Designing a nanobody against a DNA gyrase/topoisomerase IV subunit A-like protein

The target, a DNA gyrase/topoisomerase IV subunit A-like protein from Nocardioides aurantiacus, possibly a single domain of it: MAMASNDDGEQIWAKQERLTLLDALIAATSRRDEVFAVLSRSEDPERAVSELRQLLSIEEIPARAIVDLQLRRFTSGERQKLADMRAELLSELD

The starting nanobody binder, numbered sequentially along its chain: EVQLVESGGGLVQAGGSLRLSCVASGIDIILNTMAWYRQPPGNERDWVATIPAFSPKYADSVKGRFTVSRDNAKNTLYLQMNSLEPEDTATYYCWDENNGIWGQGTLVTVSS

Backbone model:
């Protein structure tokens, strides 16, 4: 039987990290015109990551996740799934 | 359906390195807390590392030698294993904590 690491503090901080990522993705898919403008004018993905950090006030890892998003994530249904995941995660954090 | 497939295991000399891969389908791994476990022959499955989104955590026995990372474009989780010791011999498993799904494992054998 495999045992997962069980630390109440780590569990909560892990959920908080996932929430931070979800917030970044939701912000990016809501402000999509601004995000695509950054992508359009950027010479390469690294420049886009740097610009997205400033645009959305986020750290590098969430910004890199935005650059790697599949375009389907910008559809309304997929955006709703992100919102639903966020709501569920918030309910788990109280 | 969610599926996790590990690869990259094999036979390696002590002091060597291997990189394991876990390819996911049916989920985007970046949205989930992912982990690596290992099961030494005849023993229980032990936690190796966990990565929720940004900040990986490692078991003391592998800290400084192993690195977990993701490639979002390939939907793949990696475990870079350096300075391998015979005690690292095990079947290594990828775990999706949020869906409760295991991969089928990849065998790593470290010889003296």
């Amino acid at each position: 039987m495999a045992m997962a690491s069980n630390d109440d503090g780590e569990q909560i901080w892990a959920k908080q990290e996932r929430l931070t990522l979800l917030d970044a993705l939701i912000a990016a898919t809501s402000r999509r015109d601004e995000v695509f403008a950054v992508l359009s004018r950027s010479e390469d993905p690294e420049r886009a990551v740097s610009e997205l950090r400033q645009l959305l006030s986020i750290e590098e890892i969430p910004a890199r996740a935005i650059v790697d998003l599949q375009l389907r994530r910008f559809t309304s249904g997929e955006r709703q799934k992100l919102a639903d995941m966020r709501a569920e995660l918030l309910s788990e954090l109280d | 359906e969610v599926q996790l497939v590990e690869s990259g295991g094999g036979l390696v000399q002590a002091g060597g390195s291997l990189r394991l891969s876990c390819v996911a389908s049916g989920i985007d791994i970046i949205l989930n807390t992912m982990a690596w476990y290992r099961q030494p022959p005849g023993n229980e499955r032990d936690w190796v590392a966990t990565i929720p989104a940004f900040s990986p955590k490692y078991a003391d026995s592998v800290k400084g030698r192993f690195t977990v990372s993701r490639d979002n474009a390939k939907n793949t989780l990696y475990l870079q294993m350096n300075s391998l010791e015979p005690e690292d011999t095990a079947t290594y498993y990828c775990w999706d904590e949020n869906n409760g799904i295991w991969g089928q494992g990849t065998l790593v054998t470290v010889s003296s």

Every structure and outcome here is computed, and none is measured.

Would P52A+F54L+K57R, in the binder's CDR2 loop, likely compromise its hold, given that Pro52 touches the target's Trp13 and Ala14, Phe54 its Glu17, Thr20, Leu21, Ile61 and Pro62, and Lys57 its Glu10 and Trp13? Unlikely; the hold is predicted to tighten, making this the best design so far. Ala52 also reaches Glu17, Leu54 loses Leu21, and Arg57 keeps only Trp13. The loop may settle better against the target's helix, though no single swap can take the credit.

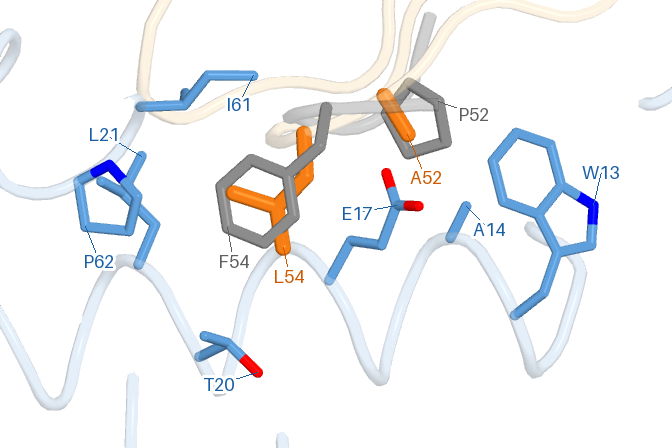
F54L and P52A, with old side chains in gray, new ones in orange, and target residues including Trp13, Glu17 and Leu21 in blue. Throughout, dashed lines are the polar contacts of just the one model drawn; the discussion ignores those that don't recur across predictions.

Hypothetically, would N98D, replacing a CDR3 asparagine hydrogen-bonded to the target's Glu10, make binding worse or better? Far worse, by prediction. Asp98 forms a salt bridge with the target's Arg18, but neither it nor binder Thr33 bonds to Glu10 any longer. A negative charge so near that glutamate may cost more than the bridge returns.

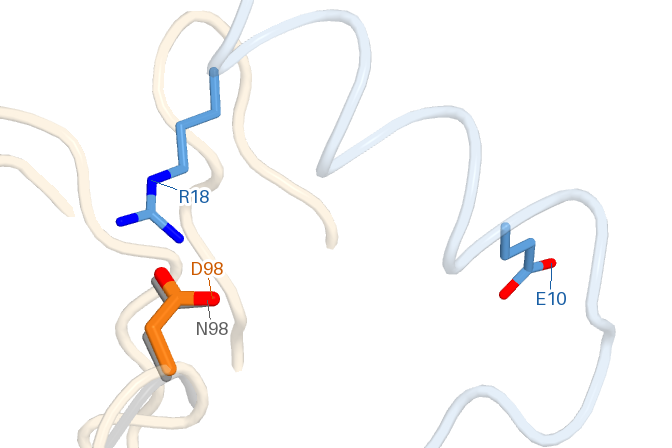
N98D with the target's Glu10 and Arg18.

Is predicted binding gained or reduced with L54F+N98F, where Leu54 lies by the target's Thr20, Ile61 and Pro62 and Asn98 bonds to its Glu10? Reduced. Phe54 recovers the target's Leu21, while Phe98 rests against Arg18 with no side-chain group able to hydrogen-bond. That may be the cost, but this step cannot separate the swaps.

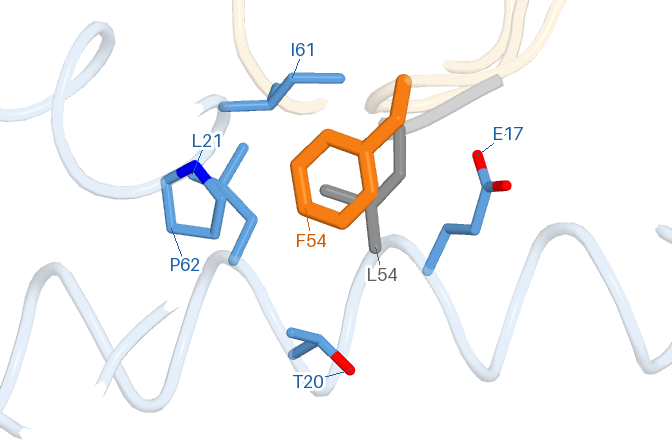
L54F among the target's Glu17, Thr20, Leu21, Ile61 and Pro62.

After L54F+G100K, which enlarges that same leucine and replaces a CDR3 glycine with no steady contact, how well is the binder expected to bind? Probably better than before, and both swaps are kept. Phe54 again reaches the target's Leu21, and Lys100 grazes its Asn6, Gly9 and Glu10. Fuller hydrophobic packing and a positive charge near Glu10 could each help. Since L54F appears in both steps, N98F looks like the earlier liability.

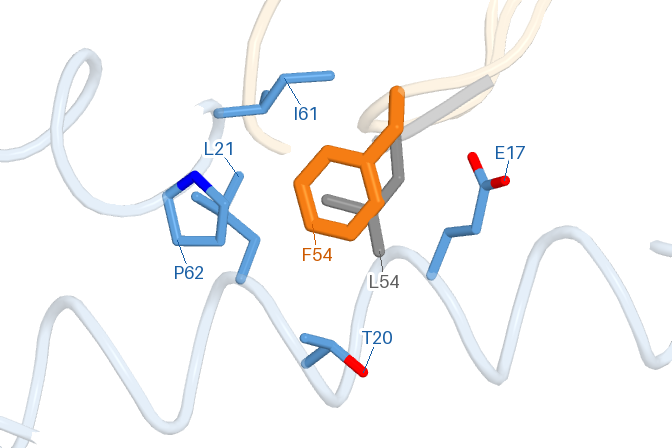
L54F beside the target's Thr20, Leu21, Ile61 and Pro62.

Would A52P+R57D+K100V likely compromise the hold, with Ala52 and Arg57 both touching the target's Trp13 and Lys100 skimming its Glu10? Yes, and severely in the prediction. The binder adopts a different pose: Pro52 and Asp57 have no steady contact, and Val100 meets the target's Arg18, Leu22 and Leu25. Removing positive charges and adding a negative one may disfavor the original placement near Glu10.

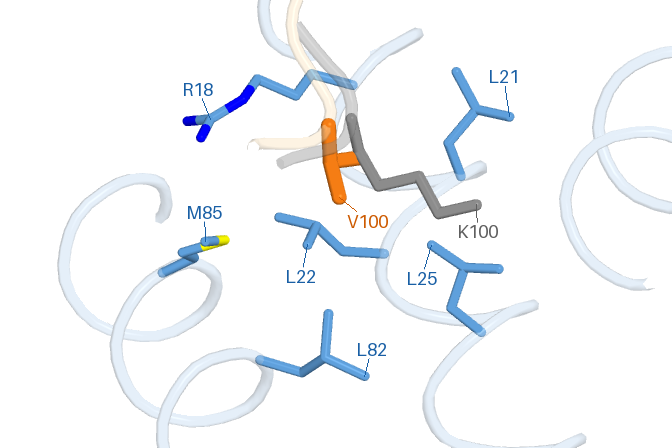
K100V near the target's Arg18, Leu22 and Leu25, with the old binder laid onto the new pose.

Ser55 hydrogen-bonds to the target's Glu17, and Glu97 lies against its Gly9 and Glu10, bonding to the latter's backbone; would S55T+E97D make modelled binding worse or better? Worse. Thr55 keeps the Glu17 bonds and adds Trp13, but Asp97 only brushes the target's Met1. The shorter acid probably cannot reach its former partners, although threonine may share the blame.

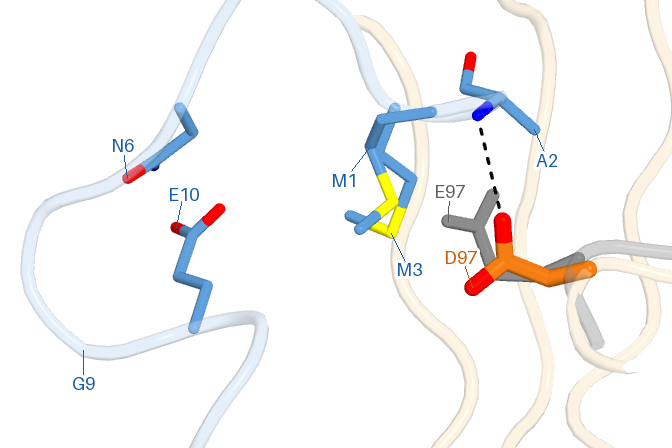
E97D with the target's Met1, Gly9 and Glu10.

Is computed binding gained or reduced with D28E, at a CDR1 aspartate that forms salt bridges with the target's Arg72 and Arg73? Neither; it is essentially unchanged, and Asp28 stays. Glu28 pairs only with Arg73, suggesting that keeping an acid here matters more than its exact reach.

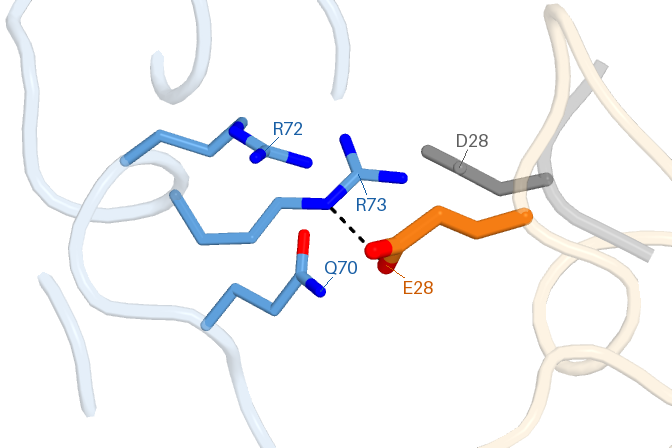
D28E beside the target's Arg72 and Arg73.

How well should the binder bind after N32Q+F54V+R57Q, where Asn32 grazes the target's Arg18 and Met85, Phe54 covers its patch around Ile61, and Arg57 leans on its Trp13? Probably less well than before. Both glutamines keep the old contacts, but Val54 loses Thr20, Leu21 and Pro62. Valine seems too small for this patch, and losing the charge at 57 may also count.

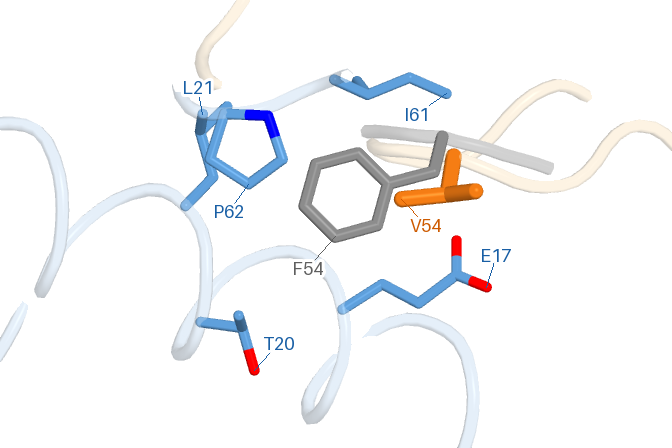
F54V with the target's Thr20, Leu21, Ile61 and Pro62.

Would the CDR1 swaps L31V+T33V likely compromise the hold, given that Leu31 nestles against the target's Leu82 and Met85 and Thr33 hydrogen-bonds to its Glu10? Yes, the prediction is a weaker hold. Val31 keeps a backbone bond to the target's Arg18 but shifts to Leu21 and Leu22, and Val33 lacks the hydroxyl that bonded to Glu10. Either lost reach or lost polarity could explain it.

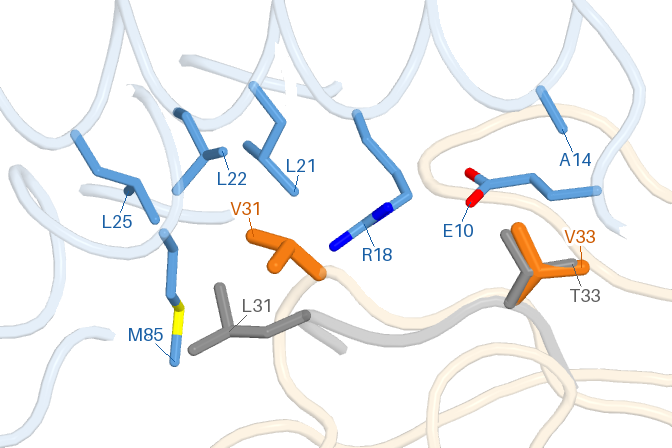
L31V and T33V with the target's Glu10, Arg18, Leu21, Leu22 and Met85.

Hypothetically, would I30E, at a CDR1 isoleucine resting on the target's Leu21, make binding worse or better? The prediction is better, and Glu30 joins the best design so far. It still touches Leu21 and adds a salt bridge to the target's Arg73, which binder Leu31 now contacts too. Glutamate appears to suit this border, offering a carbon stem to the leucine and a charged tip to the arginine.

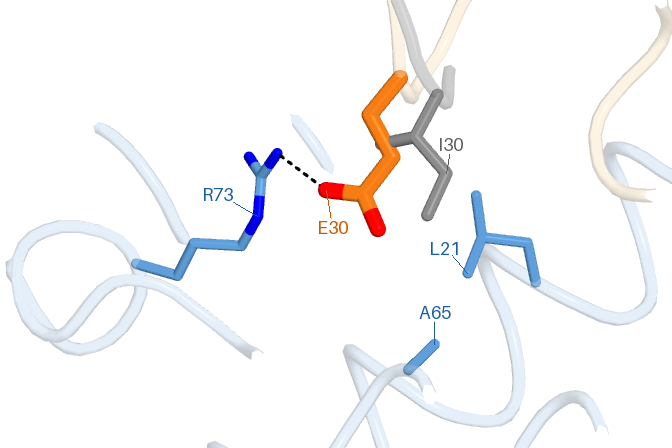
I30E with the target's Leu21, Ala65 and Arg73.

Is predicted binding gained or reduced with E30S+S55R+E97V, which replaces residues bonded to the target's Arg73, Glu17 and Glu10 backbone, respectively? Reduced. Ser30 offers Arg73 only a hydrogen bond and leaves Leu21, while Val97 touches Glu10 without bonding. Arg55 gains a salt bridge to Glu17, but the losses apparently outweigh any benefit.

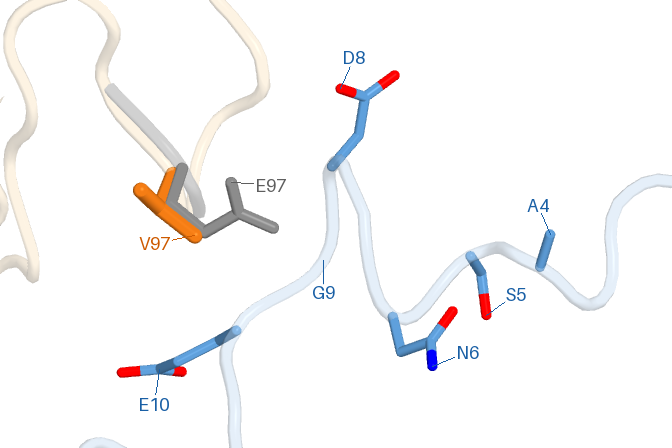
E97V near the target's Gly9 and Glu10.

With Ala53 against the target's Glu17 and Leu21, and Glu97 bonded to its Glu10 backbone, how well is the binder expected to bind after A53L+E97P? Probably less well than before. Leu53 spreads onto the target's Thr20, Ile61 and Pro62, while binder Glu30 and Phe54 lose Leu21. Pro97 stays in contact but makes no hydrogen bond. The leucine may be crowding its own neighbors.

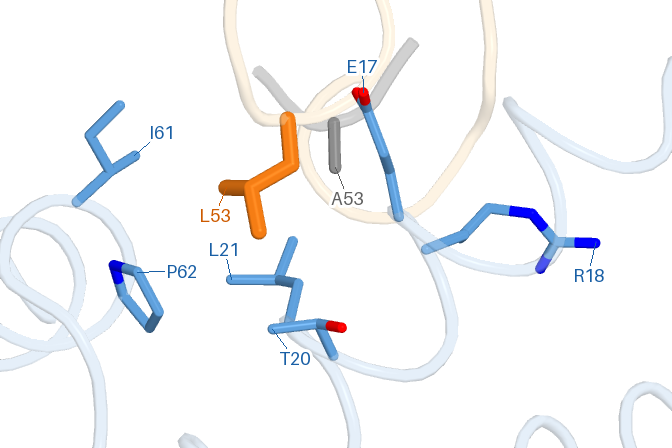
A53L among the target's Glu17, Thr20, Leu21, Ile61 and Pro62.

Would L31Q+T50N likely compromise the hold, when Leu31 touches the target's Arg73, Leu82 and Met85 and Thr50 touches its Trp13? Yes, a large loss is predicted. Gln31 hydrogen-bonds to Arg73 but gives up Leu82 and the backbone bond to the target's Arg18, and Asn50 scarcely reaches Trp13. Polar amides seem a poor match for these largely nonpolar contacts.

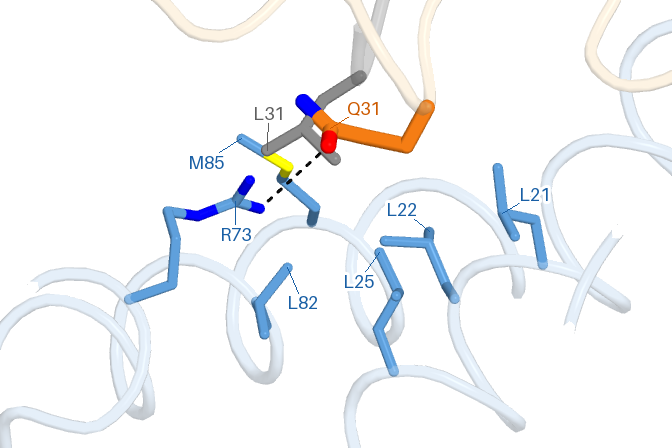
L31Q with the target's Leu22, Arg73, Leu82 and Met85.

Would E30Y+N32H make modelled binding worse or better, given Glu30's contacts with the target's Leu21 and Arg73, and Asn32's faint ones with its Arg18 and Met85? Worse. His32 remains just as peripheral, while Tyr30 trades both partners for the target's Leu25, and binder Leu31 loses its bond to Arg18. The missing salt bridge and a disturbed loop are plausible causes.

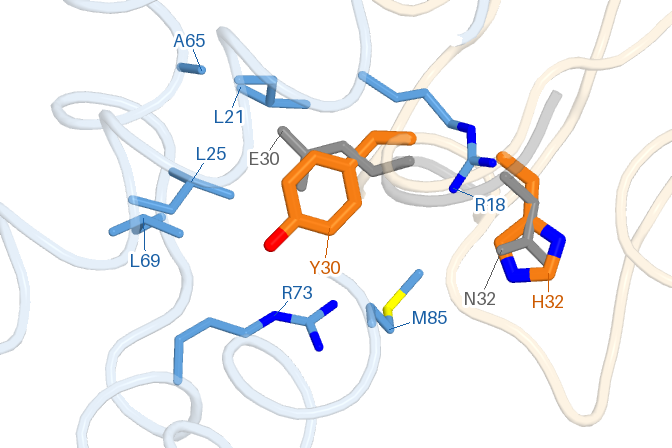
E30Y and N32H with the target's Arg18, Leu21, Leu25, Arg73 and Met85.

Is computed binding gained or reduced with E30L+S55T, where Glu30 pairs with the target's Arg73 and Ser55 with its Glu17? Greatly reduced. Leu30 retains the target's Leu21 but cannot form a salt bridge, and Thr55 again keeps the Glu17 bonds and touches Trp13. The lost charge is a likely cause, though threonine has now accompanied a decline twice.

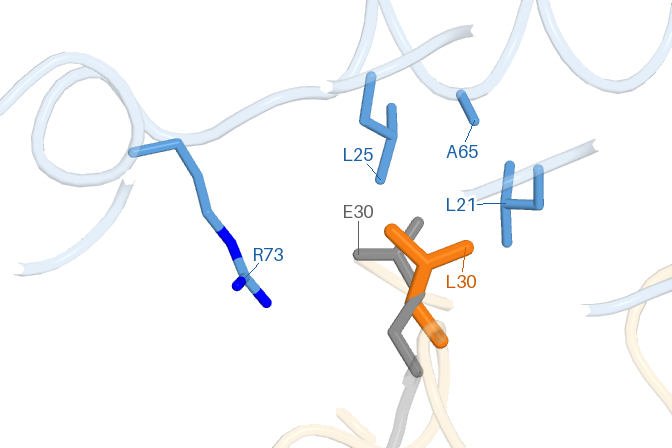
E30L with the target's Leu21 and Arg73.

After N32F+F54N, replacing an asparagine that skims the target's Met85 and the ring covering its Leu21, Ile61 and Pro62, how well should the binder bind? Probably less well than before. Phe32 makes firmer contact with Met85, but Asn54 retains only a trace of Ile61, and binder residues 54 and 55 lose their backbone bonds to the target's Glu17. A small polar side chain probably cannot anchor the loop here.

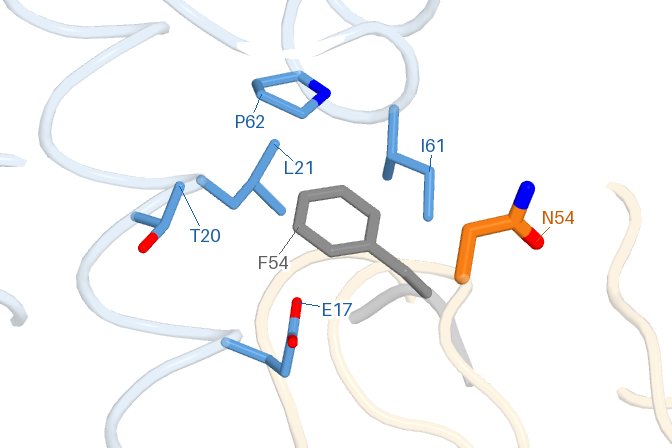
F54N with the target's Glu17, Leu21, Ile61 and Pro62.

Would D28E+L31V+N32D likely compromise the hold, with Asp28 bridging the target's Arg72 and Arg73, Leu31 against its Leu82, and Asn32 grazing its Arg18? Yes, the hold is predicted to loosen. Glu28 pairs only with Arg72, Val31 loses Leu82 and its backbone bond to Arg18, and Asp32 remains marginal. D28E alone was neutral earlier, so suspicion falls on the other swaps, especially the shorter valine.

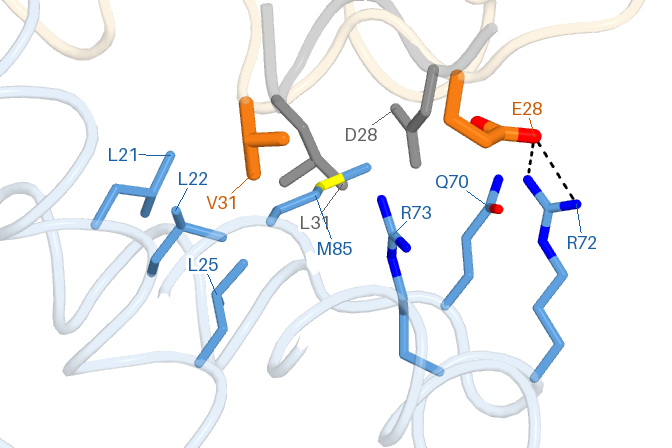
L31V and D28E with the target's Leu21, Leu22, Arg72, Arg73 and Met85.

Hypothetically, would N98Y, at the asparagine bonded to the target's Glu10, make binding worse or better? Neither, as predicted, so Asn98 stays. Tyr98 lies against the target's Arg18 and Met85 and hydrogen-bonds to its Glu88, perhaps offsetting what is lost. The Glu10 bond thus looks replaceable, and tyrosine's hydroxyl may supply what phenylalanine lacked.

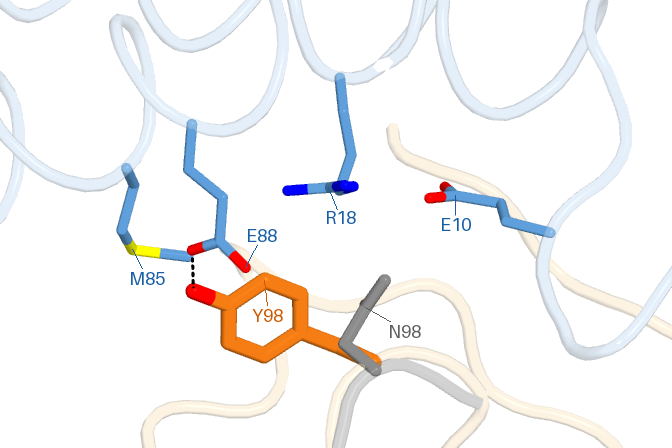
N98Y with the target's Glu10, Arg18, Met85 and Glu88.

Is predicted binding gained or reduced with A53L+R57L, where Ala53 touches the target's Glu17 and Leu21 and Arg57 its Trp13? Sharply reduced. Leu57 still touches Trp13 and Leu53 adds the target's Ile61, but binder Phe54 loses Leu21 and Pro62, and Glu30 loses Leu21. Crowding from position 53 again seems likely, possibly compounded by the lost charge at 57.

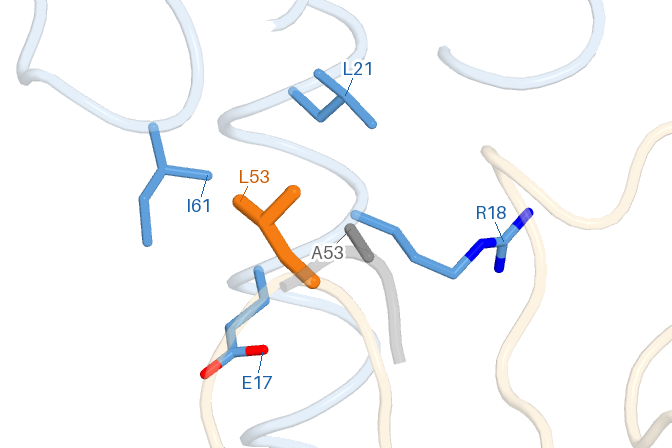
A53L with the target's Glu17, Arg18, Leu21 and Ile61.

The best design overall carries I30E+P52A+K57R+G100K, with Phe54 restored, and is predicted to bind far better than the start, through a confidently modelled interface: EVQLVESGGGLVQAGGSLRLSCVASGIDIELNTMAWYRQPPGNERDWVATIAAFSPRYADSVKGRFTVSRDNAKNTLYLQMNSLEPEDTATYYCWDENNKIWGQGTLVTVSS

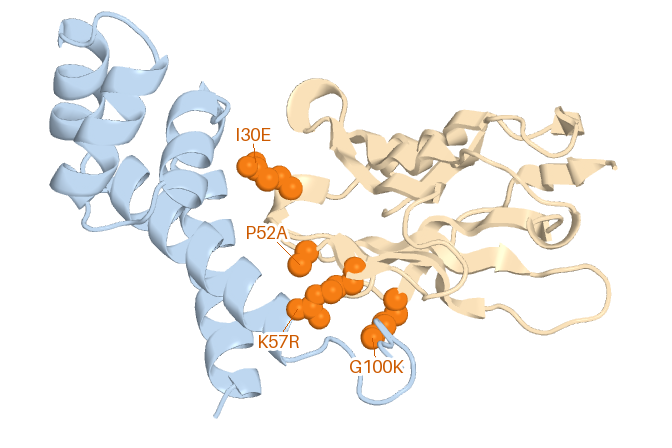
The final complex, with the target in pale blue, the binder in pale orange, and side chains that differ from the start as orange spheres.

What does this target want from a binder? In CDR1, the predictions favor acids at 28 and 30 facing the target's Arg72 and Arg73, with Glu30 the only gain traced to a single swap. They also favor leucine at 31, against the target's Leu82 and Met85, and threonine at 33, bonded to its Glu10.

In CDR2, they favor small alanines at 52 and 53, a large hydrophobic residue such as Phe54 over the target's Leu21, Ile61 and Pro62, Ser55 bonded to its Glu17, and Thr50 and Arg57 against its Trp13. In CDR3, they favor Glu97 reaching the target's Glu10 backbone, asparagine or tyrosine at 98, and Lys100 nearby. Framework Tyr37 and Trp47 meet the target's N-terminal tail but are never varied.

The predictions argue most directly against aspartate at 98. On the evidence of combined swaps, they also discourage bulk at 53, short or polar residues at 31 and 54, and removing the charge at 30 or 57. A new contact, even a salt bridge, is not expected to help if it displaces ones that already fit.